# Mutating a minibinder against 3-hydroxyanthranilate 3,4-dioxygenase

The target, 3-hydroxyanthranilate 3,4-dioxygenase: MMPPIHFPQWLEDNGHLLKPPVGNQQIWEDTDFIVTIVGGPNQRTDFHDDPYEEFFWQFKGNAWLATMENGKPGRIELREQTMFLLPPHVRHSPQRPEEGSLCLVIERRRPEGALDGFEWFCPSCSALVHRIEVQLKSIVRDLPPLFERFYASPELRTCKKCGTVHRGRKA

The starting 64-residue minibinder: MTYEEFRKSEKYKEFRDILREELLQEFPEEADSDELEEEIEILLRYYFGYNKDNGGNWYPFFSI

Structure prediction before any mutation:
């Protein structure tokens, strides 16, 4: 059984992990509740399709979630001290522009067969450009090679609807 | 800057140590393994490639 933590002390001890190259830190390993502290700033263009709910508590600084629903871009504000419960499968891309911002994010363990999706949408016409699916066990191990395959391929990044070439990880 | 120039930098050492710490929190049984060190090097190559086009800004590679 892991001992209780004093959260201000935990932040002091783990602050070096809340910046590049990692930018986030899971508090407990191998648990049904996946509790993660997420720093800023970030840069990402992928939209996450989580098979389960995600809880957000933006306790320091401001952020927002870019969303995509039925081909329509959207935005959900995560202003400081906002708590938000995101439904399953809502495509979201957390945007964290503020250095030193902090968010507590809770996800659940994915049972075998419950796959996460990561998607990119055309900046010109909002059509789906590419989707990957993964049995997600380790963000650090599972995602980089899959994302790099997309980033390295102008063919995969080309919108089939309008021909715009997605810029990869650049906005 | 080339990857080999980056590999000699203080920033490389910093990022390598941070990545090792992160991976060992998740996989403590892999301490001192050659396989872990090889994986860290692969991640640093991806990370360098990501950031060489960002005007010198270093953003996290892993986000949720």
């Amino acid at each position: 059984m892991m001992p209780p933590i004093h959260f201000p002390q935990w932040l002091e001890d783990n602050g070096h992990l809340l910046k590049p190259p990692v930018g986030n830190q899971q508090i407990w390993e191998d648990t049904d509740f996946i509790v993660t502290i997420v720093g800023g700033p970030n840069q990402r263009t992928d939209f996450h399709d989580d098979p389960y709910e995600e809880f957000f508590w933006q306790f320091k600084g401001n952020a927002w979630l870019a969303t995509m629903e039925n081909g329509k871009p959207g935005r959900i504000e995560l202003r400081e001290q906002t708590m938000f419960l995101l439904p399953p499968h809502v495509r979201h891309s957390p945007q964290r522009p503020e250095e030193g911002s902090l968010c507590l994010v809770i996800e659940r363990r994915r049972p075998e067969g419950a796959l996460d999706g990561f998607e990119w949408f055309c900046p010109s016409c909002s059509a789906l450009v590419h989707r990957i699916e993964v049995q997600l066990k380790s963000i650090v191990r599972d995602l980089p090679p899959l994302f790099e395959r997309f980033y390295a391929s102008p063919e995969l990044r080309t919108c089939k609807k309008c021909g715009t070439v997605h810029r990869g990880r650049k906005a | 800057m080339t990857y080999e120039e980056f590999r000699k930098s203080e920033k490389y050492k910093e990022f390598r140590d941070i990545l090792r710490e992160e991976l060992l929190q998740e996989f403590p049984e892999e301490a001192d393994s050659d396989e872990l060190e090889e994986e860290i090097e692969i991640l640093l190559r991806y990370y360098f490639g990501y950031n060489k086009d960002n005007g010198g800004n270093w953003y996290p590679f892993f986000s949720i």

The site spans the target's P20–P21–V22 loop, a loop from P41 to R44, and a helical stretch from I139 to Y151, with R169 and K170 nearby. The binder meets it with helices 2 and 3, the loop between them and a C-terminal tail. All structures and binding effects described here are computed, and none has been measured.

Each step mutates the working design, the best binder so far, which is initially the starting sequence.

## E39->F

The binder's E39, in helix 3, lies against the target's R141 and forms a salt bridge with it. With phenylalanine here, the design ranks far worse.

No reliable binding arrangement emerges. A plausible cause is the loss of charge pairing, since an aromatic ring cannot neutralize arginine.

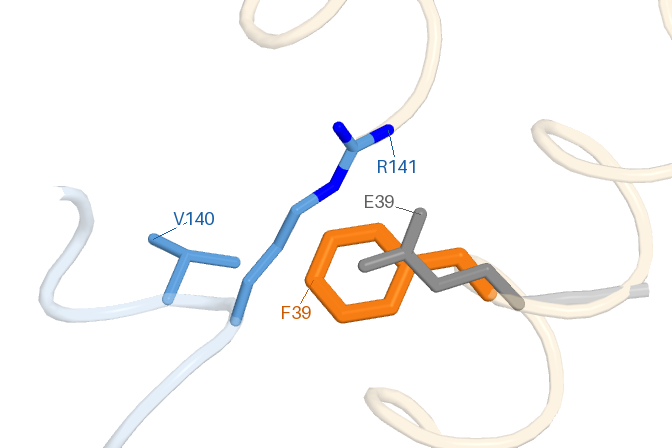
E39->F is overlaid on the earlier pose near V140 and R141, with the old side chain gray, the new one orange and target residues blue. Only one of the repeated predictions is pictured each time, with dashes for its possible hydrogen bonds; the text counts only contacts that most of the models share.

## Y46->R

Y46, also in binder helix 3, rests on the target's P144, P145 and E148. Arginine is predicted to weaken binding severely.

The variant's placement on the target is uncertain. Although arginine could in principle pair with E148, the proline rings probably need a nonpolar partner.

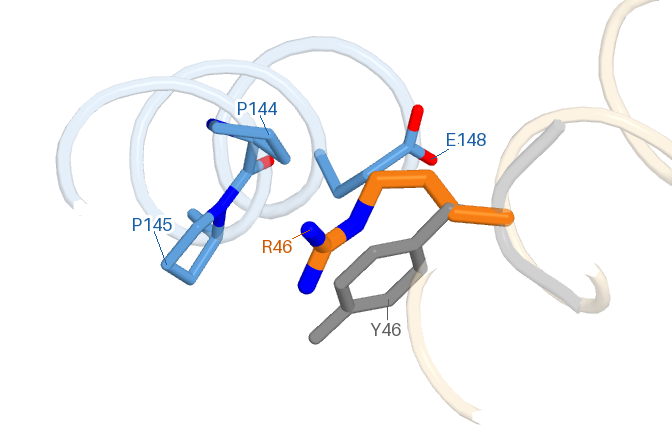
Y46->R is overlaid on the earlier pose beside target P144, P145 and E148.

## E21->K

In binder helix 2, E21 hydrogen-bonds to the target's H16 and touches both H16 and L17. The lysine variant scores far below the working design.

It too lacks a dependable pose, leaving no contacts to explain the size of the drop.

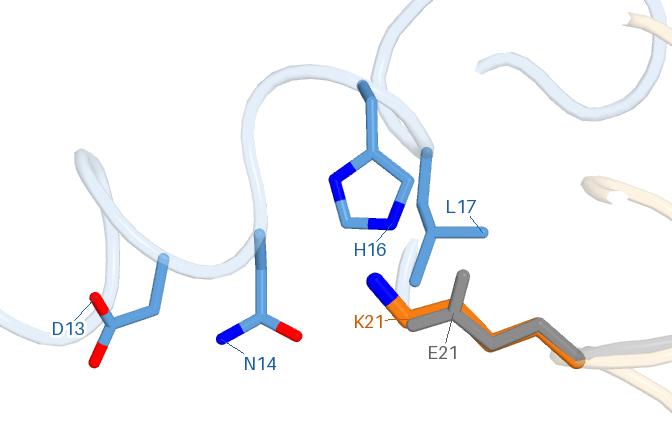
E21->K is overlaid on the earlier pose near target D13, N14, H16 and L17.

## Y46->I

This mutation puts a branched aliphatic side chain where the binder's tyrosine covers target P144, P145 and E148. Predicted affinity increases, and the variant becomes the working design.

Isoleucine touches the same residues. In the binder's tail, F62 now reaches target L143 and F147, and the I64 backbone hydrogen-bonds to target R96, although a few contacts elsewhere disappear. A compact side chain may cover the prolines while letting the tail settle closer.

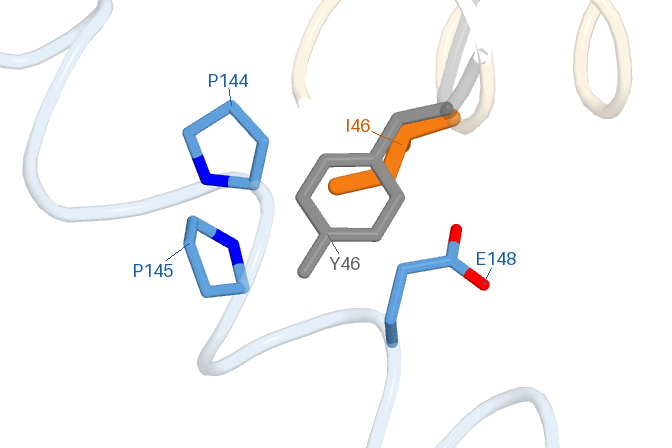
Y46->I is shown against target P144, P145 and E148.

## A31->E

A31 sits in the binder loop after helix 2 and has no lasting contact with the target. Glutamate is predicted to be harmless but no improvement, so alanine stays.

The new side chain also stays clear of the target, which probably leaves its charge little to act on.

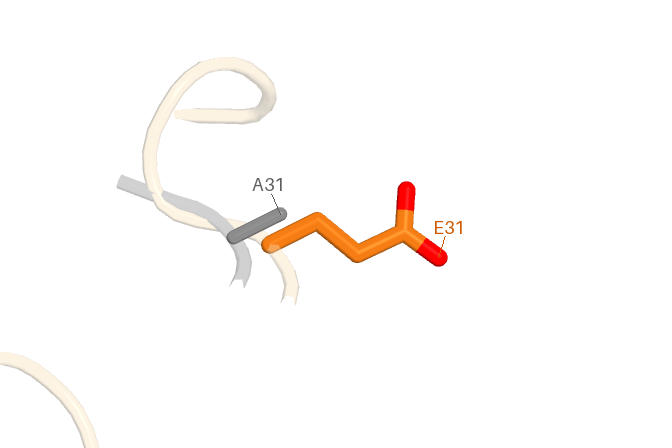
A31->E is shown with no target residue close enough to draw.

## S63->T

The tail residue S63 hydrogen-bonds through its backbone to the target's R44. With threonine, the design ranks about the same, and serine is retained.

T63 preserves that bond, adds one to target N42, and touches G23, V38 and N42. These additions bring no clear predicted gain, suggesting that the shared backbone interaction matters more.

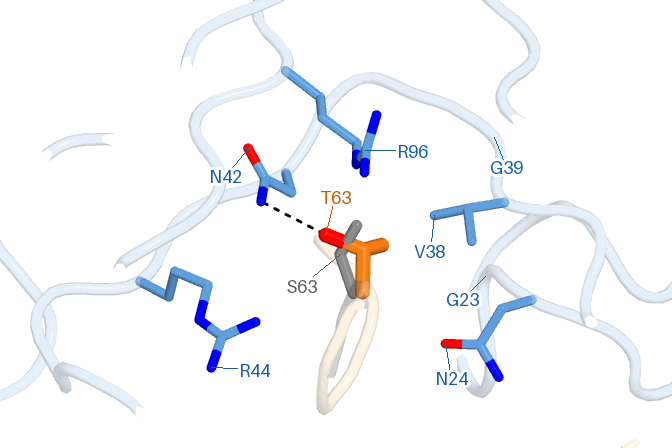
S63->T is shown among target G23, N24, V38, N42 and R44.

## P60->K

P60, in the binder's tail, lies against the target's G23. Predicted affinity decreases with lysine.

K60 makes new hydrogen bonds to target N24 and the backbones of G39, P41 and Q43, but brings its positive charge near R96. Its binder neighbor F61 loses a backbone bond to target P21 and contact with P144. Charge repulsion and a rearranged tail probably outweigh the new bonds.

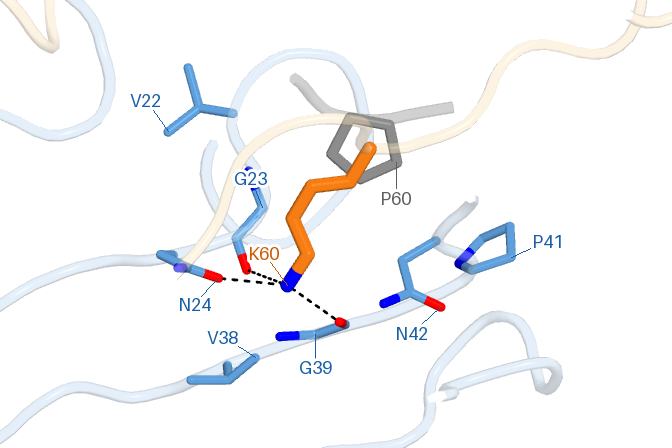
P60->K is shown near target V22, G23, N24, G39, P41 and N42.

## L19->W

From helix 2, the binder's L19 contacts the target's P21. The tryptophan variant scores below the working design.

The larger ring extends to target V22 and V140 as well, while binder F15 loses contact with target P20. The extra bulk may disturb how the helix sits on this loop.

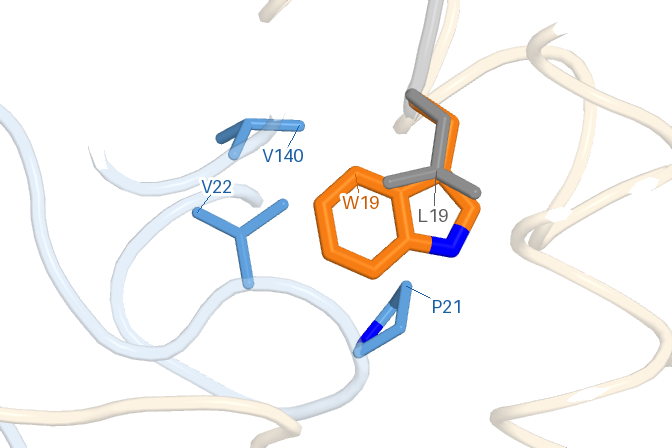
L19->W is shown beside target P21, V22 and V140.

## F15->A

F15, a turn earlier in the same helix, covers the target's P20 and P21. Trimming it to alanine is predicted to be harmful.

A15 reaches only P21, and binder L19 loses its own contact with that proline. A new salt bridge between binder E14 and target K19 apparently cannot replace the nonpolar cover. Aromatic rings generally stack well on proline.

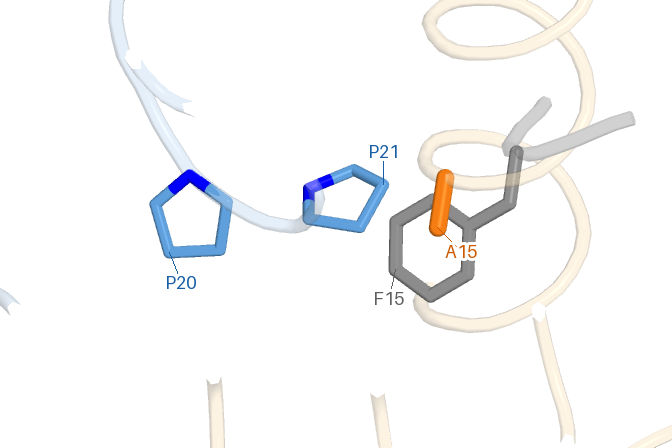
F15->A is shown with target P20 and P21.

## Y50->E

At the end of binder helix 3, Y50 leans on the target's Y151 and R169. Glutamate is predicted to strengthen binding and joins I46 in the working design.

E50 still touches Y151 and now forms a salt bridge with R169, the likely source of the gain. Nearby, the backbone of binder D53 picks up a hydrogen bond to target K170.

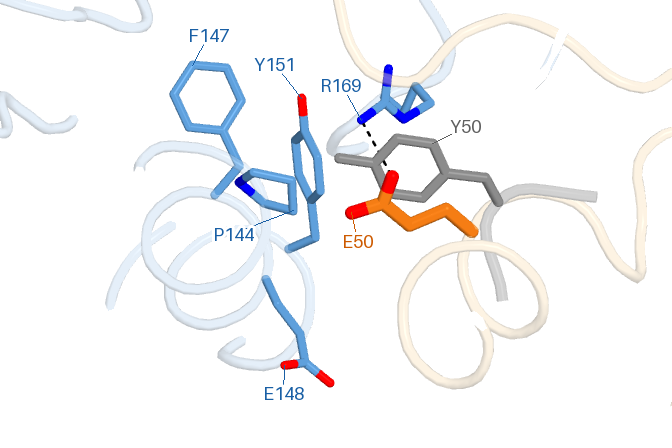
Y50->E is shown near target F147, E148, Y151 and R169.

## I64->P

The binder's last residue, I64, touches the target's T36, V105 and I139, and its backbone hydrogen-bonds to R96. The proline variant ranks better and is carried forward.

P64 keeps I139 and the R96 bond, trading T36 and V105 for N24 and V38. Its compact ring restricts the backbone and may hold the end of the tail in a shape suited to this pocket.

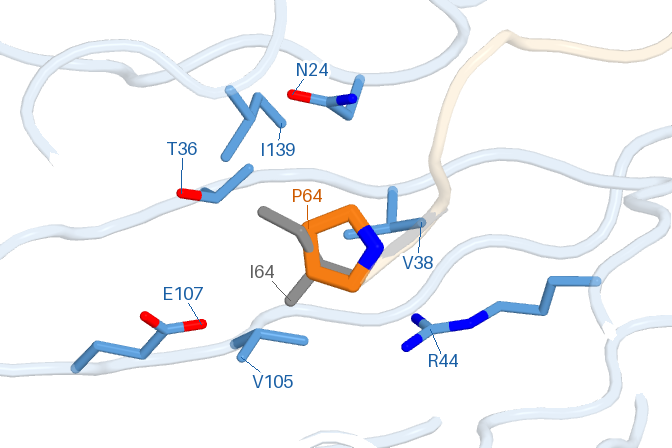
I64->P is shown among target N24, T36, V38, V105 and I139.

## P64->Y

The binder's new terminal proline sits against target N24, V38 and I139, with its backbone bonded to R96. Replacing it with tyrosine is predicted to weaken binding, so proline remains.

Y64 retains all these partners and adds target T36, V105 and E107. Wider contact seems to count for less here than proline's small size and rigidity.

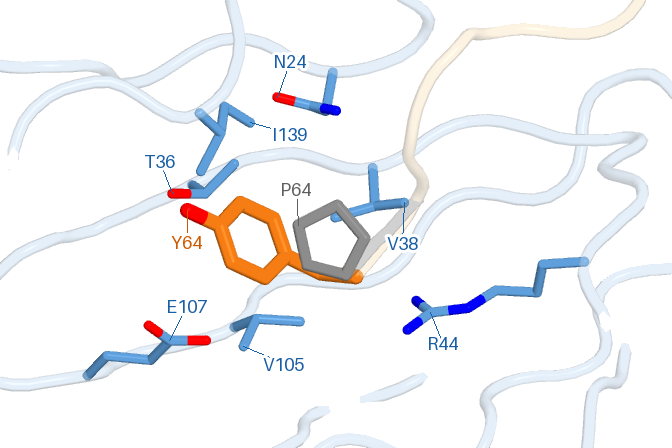
P64->Y is shown among target N24, T36, V38, V105, E107 and I139.

## L23->I

L23, in binder helix 2, contacts the target's V140. Its isomer isoleucine leaves predicted affinity essentially unchanged and is not adopted.

I23 touches target R141 instead, while binder E39 stops lying against that arginine. The similar nonpolar side chain appears to redistribute contacts without net benefit.

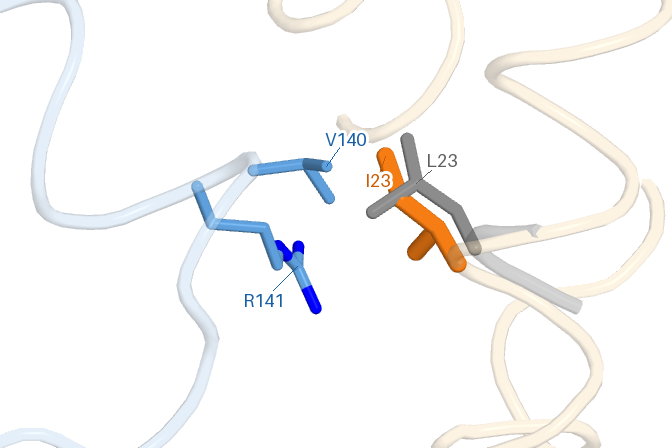
L23->I is shown beside target V140 and R141.

## I46->F

The binder's I46 covers target P144, P145 and E148. With phenylalanine, the design scores below the working design.

F46 touches the same residues, but binder E50 now lies near the like-charged target E148, and binder P64 loses target I139. Since isoleucine also outranks tyrosine, an aromatic ring may be too bulky here, with or without a hydroxyl.

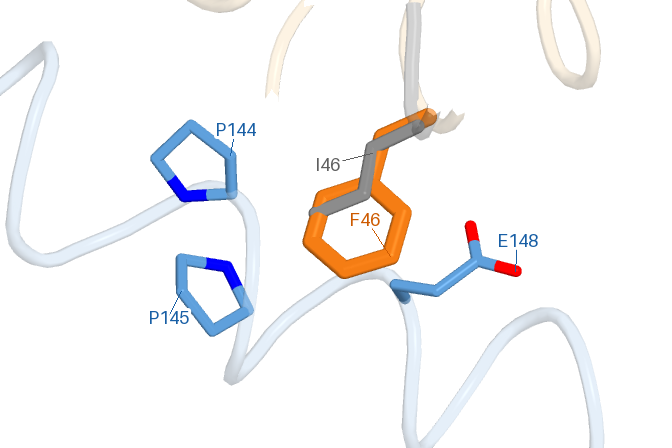
I46->F is shown against target P144, P145 and E148.

## E21->R

Binder E21 still hydrogen-bonds to target H16 and rests on H16 and L17. The arginine variant ranks about level with the working design, which keeps glutamate.

R21 touches only L17. Elsewhere, binder E14 pairs with target K19, and binder E22 moves from near target E29 to hydrogen-bond with target Q25, perhaps compensating. Neither positive charge nor loss of the H16 bond therefore seems enough to explain the lysine result, though that mutation was made in an earlier design.

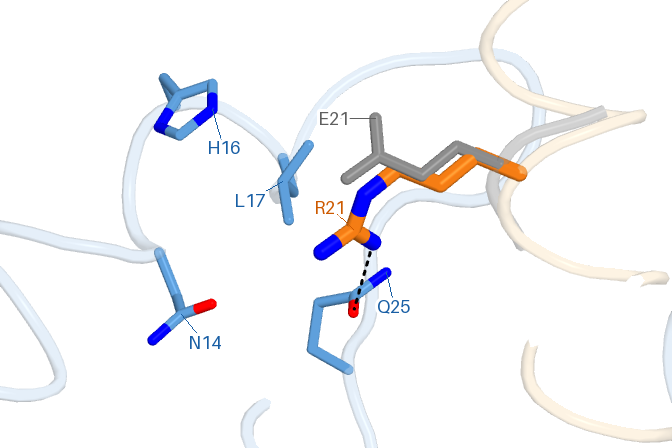
E21->R is shown near target N14, H16, L17 and Q25.

## E50->P

The binder's E50 touches target Y151 and R169 and forms a salt bridge with the latter. Proline is predicted to be harmful.

P50 still reaches R169 but loses both the charge pairing and Y151, and it may also distort the helix end. With tyrosine also ranking below glutamate, the negative charge appears to be what this position rewards.

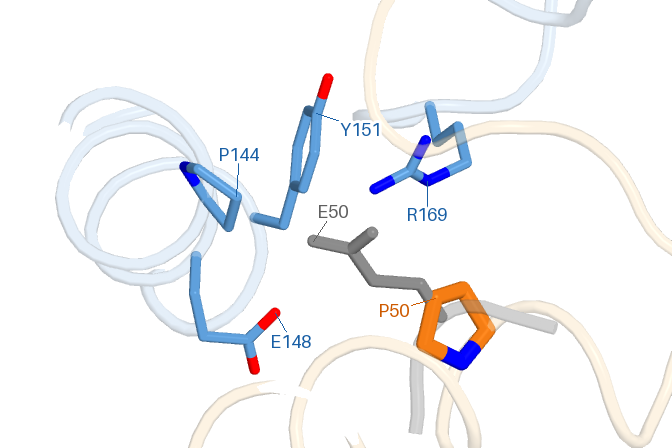
E50->P is shown near target P144, E148, Y151 and R169.

## The final design

The best design overall carries Y46->I/Y50->E/I64->P. It scores far above the starting binder, and its interface is predicted with confidence.

Final sequence: MTYEEFRKSEKYKEFRDILREELLQEFPEEADSDELEEEIEILLRIYFGENKDNGGNWYPFFSP

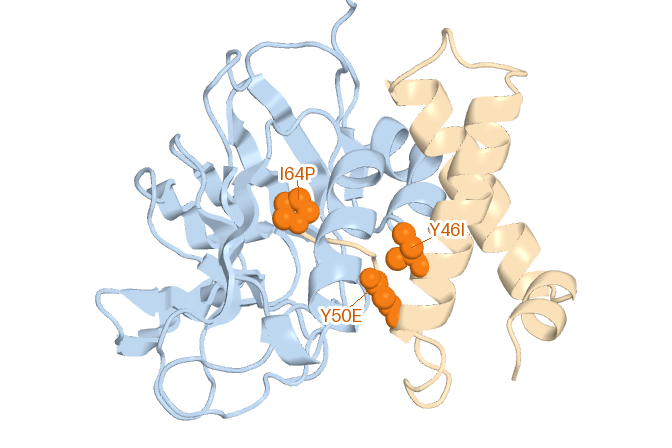
The final complex is shown with the target pale blue, the binder pale orange and the side chains that differ from the start as orange spheres.

## What the target wants from a binder

The predictions favor nonpolar cover, of the right size, over the target's proline pairs. On P20 and P21, binder position 15 does better with phenylalanine than alanine, and position 19 with leucine than tryptophan. On P144 and P145, position 46 prefers isoleucine to aromatic rings and does especially badly with arginine.

They also favor glutamate opposite the target's arginines, with binder E39 facing R141 and E50 facing R169. In the binder's tail, proline is preferred at positions 60 and 64. Between them, F61, F62 and S63 make backbone hydrogen bonds, and F62 lies among target F118, I139, L143 and F147, although the two phenylalanines were never mutated. Positions 23, 31 and 63 tolerate the substitutions tried.

The changes to avoid, by these predictions, are removing either glutamate's salt bridge, placing lysine at binder position 60 near target R96, and adding bulk at 19, 46 or 64. Lysine at binder position 21 also fares badly, for reasons that remain unclear. At this site, touching more of the target does not by itself raise predicted affinity.